A tryptophan near the N terminus, with a large indole ring available for nonpolar contact, was the most distinctive residue of this site on a bacterial ChrR-like cupin domain-containing protein. The binder was an antibody Fv. All structures and outcomes described here were model predictions, untested by experiment.

Target sequence: MSWHKISYNGETGQGSYILKMEPGAKSLPHKHISYEEFLMLDGELIDPDNKVFKKGDFITFEPGSSHSSYTKTGCLLLVFQRARNEPLEK

Starting Fv: VH: EVQLVESGGGLVQPGGSLRLSCAASGFSFDYFQMNWVRQAPGKGLEWVSYIDNEGDNIYYADSVKGRFTISRDNAKNSLYLQMNSLRAEDTAVYYCARNGFEVSSLNSFEHWGQGTLVTVSS VL: DIQLTQSPSSLSASVGDRVTITCQASQDFSNNLNWYQQKPGKAPKLLIYDIDLLHTGVPSRFSGSGSGTDFTFTISSLQPEDIATYYCQQIDDSGRYTFGGGTKVEIK

Numbering ran sequentially along each chain, without an antibody numbering scheme. H: and L: mark the binder's heavy and light chains, and unprefixed residues belong to the target. Each candidate was built on, and compared with, the best design so far, called the reference.

The first candidate was L:N31H, in CDR-L1, where the asparagine only grazed S2 and W3. Edited this way, the binder was predicted to bind about as strongly, and the reference stayed. The histidine rested against S2, a peripheral contact that apparently added little.

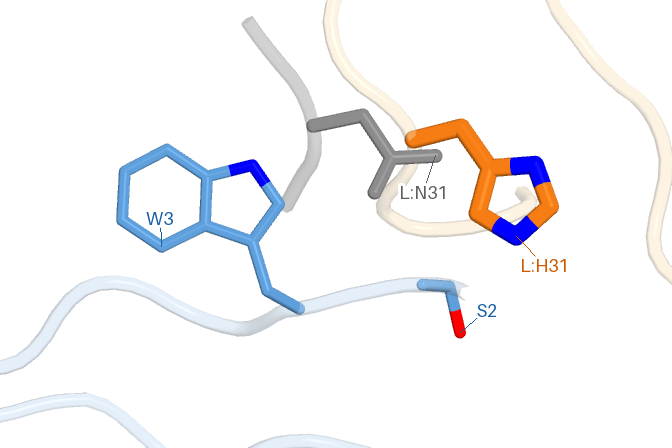
L:N31H is shown near S2 and W3, with the old side chain gray, the new one orange and target residues blue. The close-ups each come from a single predicted structure, whose polar contacts are dashed; only those that persist from model to model count as bonds in the text.

Next came H:D30E + H:S105L. The CDR-H1 aspartate formed a salt bridge with K90, while the CDR-H3 serine had no steady contact. Carrying both, the binder improved in predicted binding and became the reference. The glutamate kept the bridge and also lay against K90, plausibly thanks to its extra methylene. The leucine made no lasting contact, but credit could not be divided between the two.

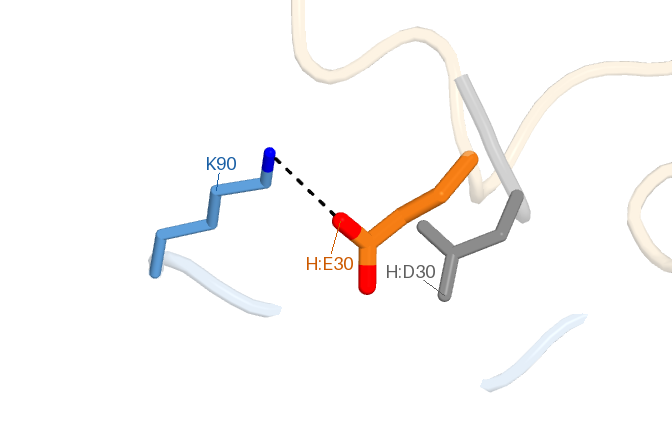
H:D30E is shown with K90.

In H:S104A + L:D50L, the CDR-H3 serine had touched W3 and Y8 and hydrogen-bonded to Y8. The CDR-L2 aspartate had contacted and hydrogen-bonded to W3 and K5, forming a salt bridge with the lysine. The computed verdict was unfavorable, and the pair was dropped. No reliable binding geometry emerged. Both replacements removed polar groups, so either loss could have been responsible.

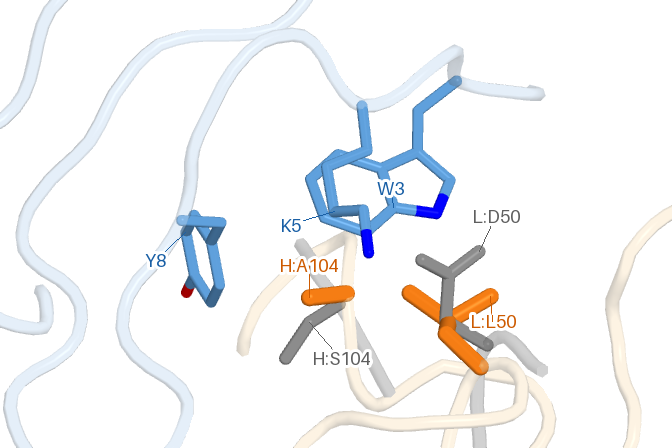
L:D50L and H:S104A are shown with W3, K5 and Y8.

H:D52Q + H:L106M replaced a CDR-H2 aspartate paired with K26 and a CDR-H3 leucine that brushed M1 and L28. Modelling placed this candidate about level with the reference, which was kept. The glutamine lay along K26 and hydrogen-bonded to its backbone, and the methionine reached M1, S2 and W3. These gains may have been offset by lost salt bridges, both to K26 and between H:E102 and R84.

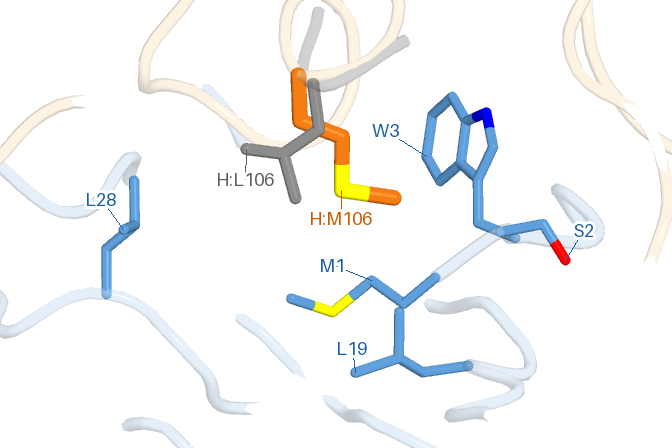
H:L106M is shown with M1, S2, W3, L19 and L28.

L:N31Q returned to the asparagine at the fringe of S2 and W3. It was classed as neutral for predicted affinity and set aside. Glutamine only skimmed S2. With histidine and glutamine both tolerated, this position seemed to contribute little.

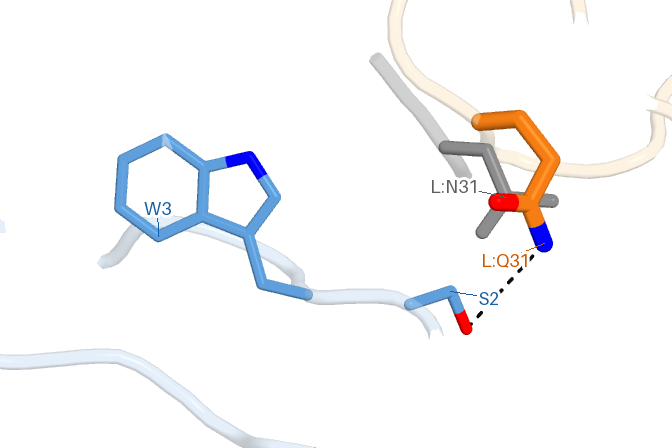
L:N31Q is shown with S2 and W3.

H:E102T altered a CDR-H3 glutamate that hydrogen-bonded to Y8 and Q81 and lay against R84 in a salt bridge. With this mutation, the binder was expected to bind far less strongly, and it was rejected. The complex could not be modelled with confidence. Threonine is shorter and uncharged, and probably could not reach across this polar network. Since the R84 bridge had been lost earlier without an overall penalty, that bridge alone was unlikely to be the explanation.

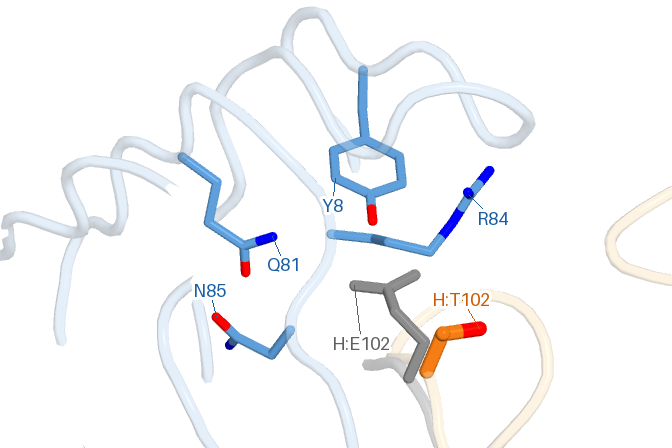
H:E102T is shown with Y8, Q81, R84 and N85.

Another candidate combined H:D52E + H:E54H + H:V103L + L:D50M. The two CDR-H2 acids had paired with K26, the CDR-H3 valine had touched W3 and Y17, and the light-chain aspartate had engaged W3 and K5. Predicted binding was severely impaired, and the set was discarded. No dependable pose was found. Removing negative charge near the lysines or crowding W3 could each have hurt.

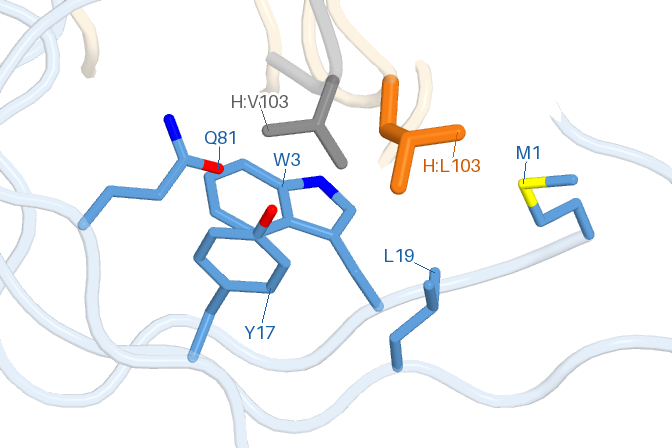
H:V103L is shown with M1, W3, Y17, L19 and Q81.

H:Y31L + H:E102L changed the CDR-H1 tyrosine lying against P29 and L88, along with the glutamate that engaged Y8, Q81 and R84. The modelled verdict was strongly unfavorable, so the reference stood. The binder's placement was again uncertain. Like threonine, leucine lacks the carboxylate, and that loss may have sufficed, leaving the tyrosine's role unresolved.

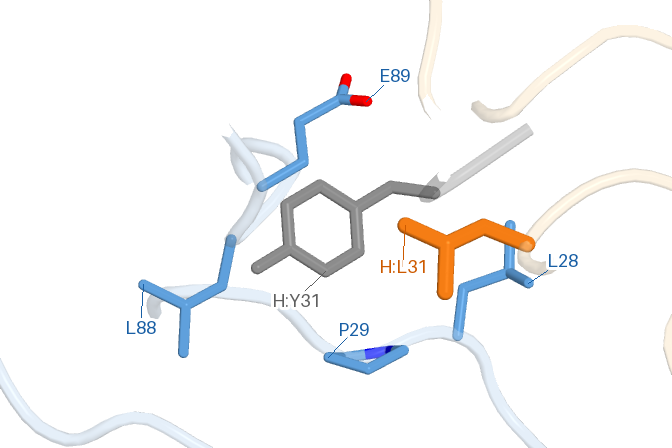
H:Y31L is shown with L28, P29, L88 and E89.

H:S104P revisited the serine that touched W3 and hydrogen-bonded to Y8. The prediction placed it above the reference, which it replaced. Proline stayed against both aromatic residues without the hydrogen bond, and the pose shifted. H:L105 met R84 and L:Y49 bonded to the G10 backbone, while H:D52 lost its bridge to K26. Proline's ring suits aromatic faces and may also have stiffened the loop. The hydroxyl was evidently dispensable, suggesting that the earlier alanine candidate suffered from L:D50L or from lacking proline's shape.

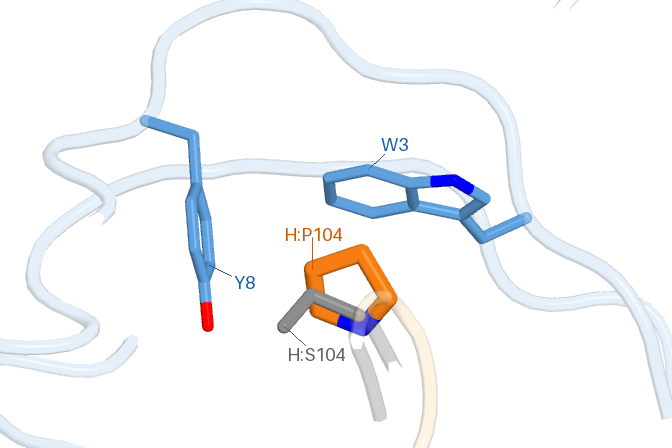
H:S104P is shown with W3 and Y8.

H:S28T modified a CDR-H1 serine in only glancing contact with L88, E89 and K90. It was classed as enhancing predicted affinity and was carried forward. Threonine settled against K90, probably because its added methyl offered more surface to the lysine's hydrocarbon stem.

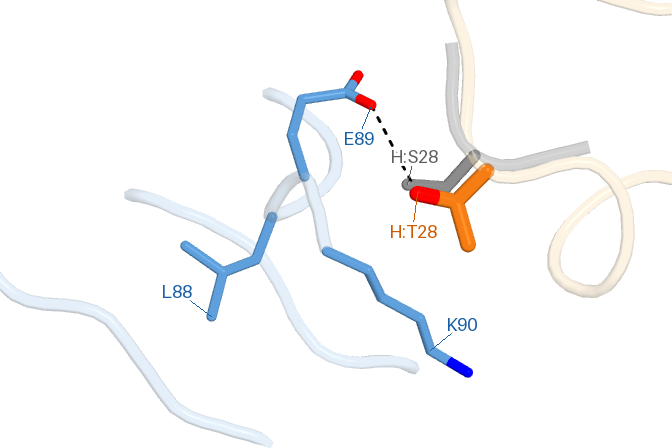
H:S28T is shown with L88, E89 and K90.

In H:F32P + L:Y49R, the CDR-H1 phenylalanine had rested on P87, and the framework tyrosine had touched G10 and hydrogen-bonded to its backbone. So edited, the binder was predicted to bind much more weakly, and neither mutation was kept. Both new residues lacked steady contacts, and the pose moved, separating H:T28 and H:E30 from K90 and H:F101 from H30. Proline may have distorted CDR-H1, or arginine may have been repelled by R84.

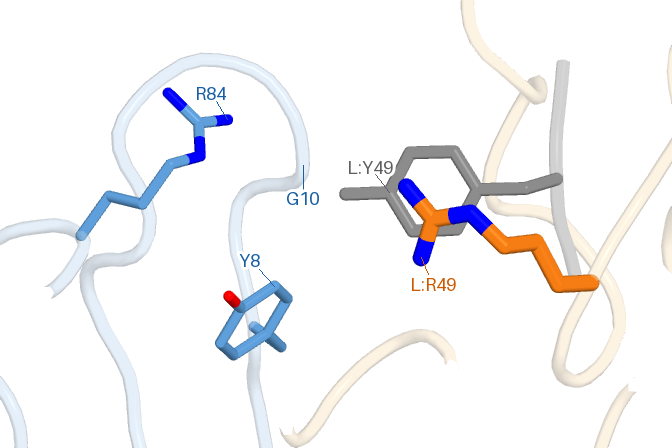
L:Y49R is shown with Y8, G10 and R84.

H:F32L + H:N57D + H:N107H + L:S30G changed that same phenylalanine on P87, plus residues in CDR-H2, CDR-H3 and CDR-L1 with no steady contacts. Carrying these, the binder improved in computed binding and became the reference. Leucine preserved the P87 contact, so an aromatic ring seemed unnecessary there, and the other three stayed clear of the target. H:T28 gained a hydrogen bond to the L88 backbone and L:G57 gained one to E11, while H:E54 lost its bridge to K26. The contacts did not reveal which mutation helped.

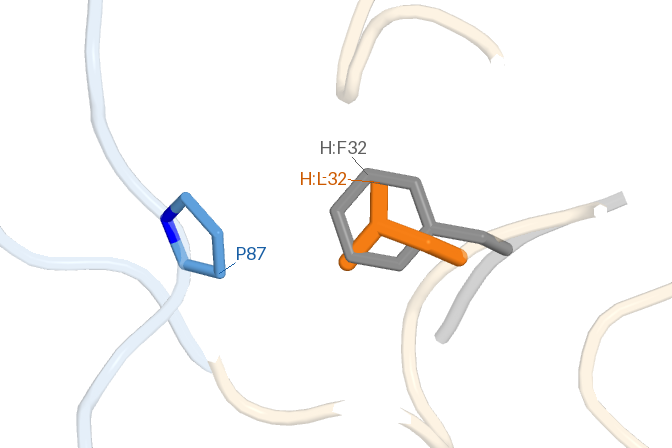
H:F32L is shown with P87.

Then came H:Y31F + H:F101L + L:D50P + L:L54E. The tyrosine had covered L28, P29, P87 and L88, and the CDR-H3 phenylalanine had touched L28, H30, E86 and P87. In CDR-L2, the aspartate had contacted W3, and the leucine had shared a backbone hydrogen bond with E11. The predicted verdict was heavily unfavorable, and the candidate was dropped. H:L101 and L:P50 kept their predecessors' partners, but H:F31 retained only P29 and L88. L:E54 kept the backbone bond while bringing negative charge close to E11. Repulsion and thinner packing were both plausible causes.

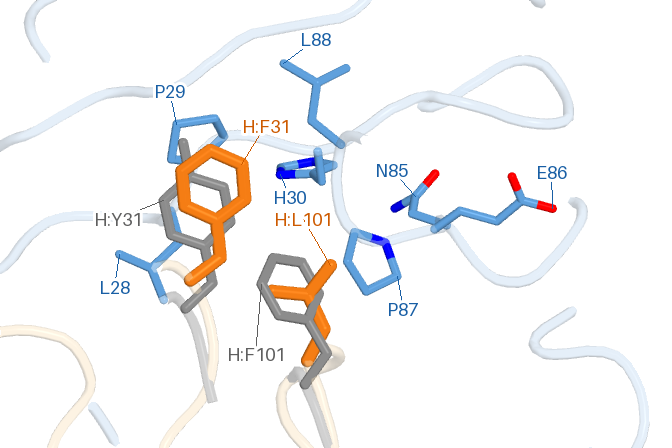
H:F101L and H:Y31F are shown with L28, P29, H30, E86, P87 and L88.

H:E30I + H:Y31F + H:N53Q + H:F101I altered the glutamate paired with K90, a CDR-H2 asparagine grazing L28, and the same two aromatics around L28 and P87. Modelling put it far below the reference, which was retained. No trustworthy arrangement resulted. Isoleucine cannot form a salt bridge with K90, and the aromatic replacements may have compounded that loss.

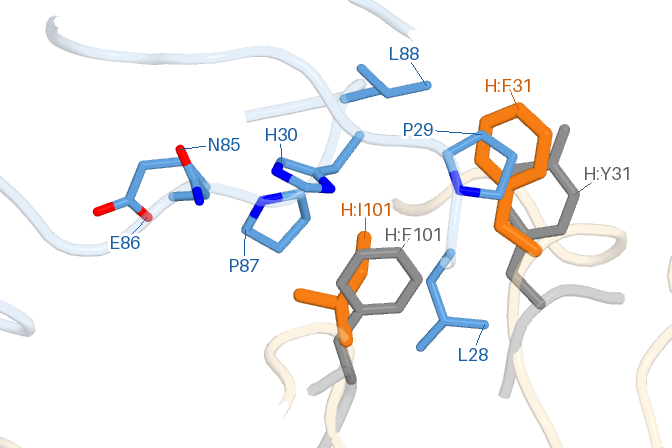
H:F101I and H:Y31F are shown with L28, P29, H30, E86, P87 and L88.

L:I91V trimmed a CDR-L3 isoleucine with no steady target contact. It was classed as neutral for predicted affinity and was not adopted. Valine also stayed away from the target, which probably explained the indifference.

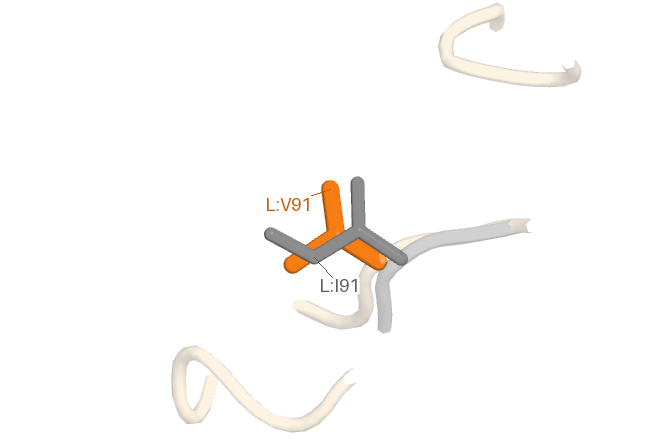
L:I91V is shown, with no target residue close enough to be drawn.

The best design overall carried H:S28T + H:D30E + H:F32L + H:N57D + H:S104P + H:S105L + H:N107H + L:S30G. Its predicted binding was far better than the start's, although the modelled interface was only moderately confident.

Final Fv: VH: EVQLVESGGGLVQPGGSLRLSCAASGFTFEYLQMNWVRQAPGKGLEWVSYIDNEGDDIYYADSVKGRFTISRDNAKNSLYLQMNSLRAEDTAVYYCARNGFEVPLLHSFEHWGQGTLVTVSS VL: DIQLTQSPSSLSASVGDRVTITCQASQDFGNNLNWYQQKPGKAPKLLIYDIDLLHTGVPSRFSGSGSGTDFTFTISSLQPEDIATYYCQQIDDSGRYTFGGGTKVEIK

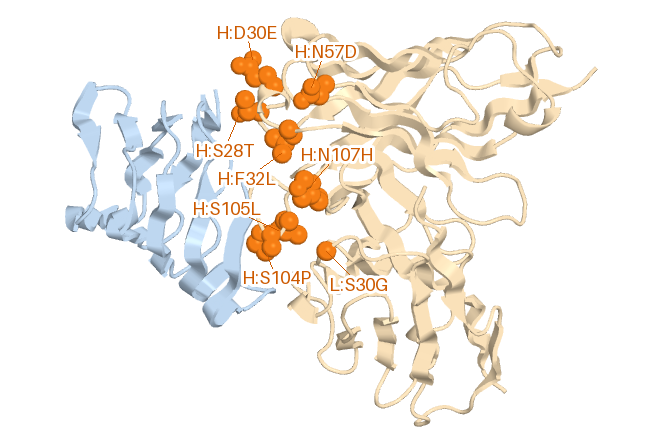
The final complex is shown with the target pale blue, the binder pale orange and side chains differing from the start as orange spheres.

Taken together, the predictions favored nonpolar cover for W3 and Y8, provided by H:V103, H:P104 and L:L53. At the C-terminal tail they favored H:T28 and the long acidic H:E30 beside K90. H:Y31, H:L32 and H:F101 covered the patch around L28, P29 and P87. The clearest single preferences were proline at H:104, threonine at H:28 and glutamate at H:102, although that glutamate's partner had shifted to N85 in the final model. The light chain added polar contacts from L:D52 to K5, and from L:Y49 and CDR-L2 to G10, E11 and R84.

The predictions argued most directly against giving up H:E102. Replacing H:Y31, H:F101 or L:D50, putting proline at H:32 or arginine at L:49, and placing an acid beside E11 also looked risky, though only on the evidence of combined mutations.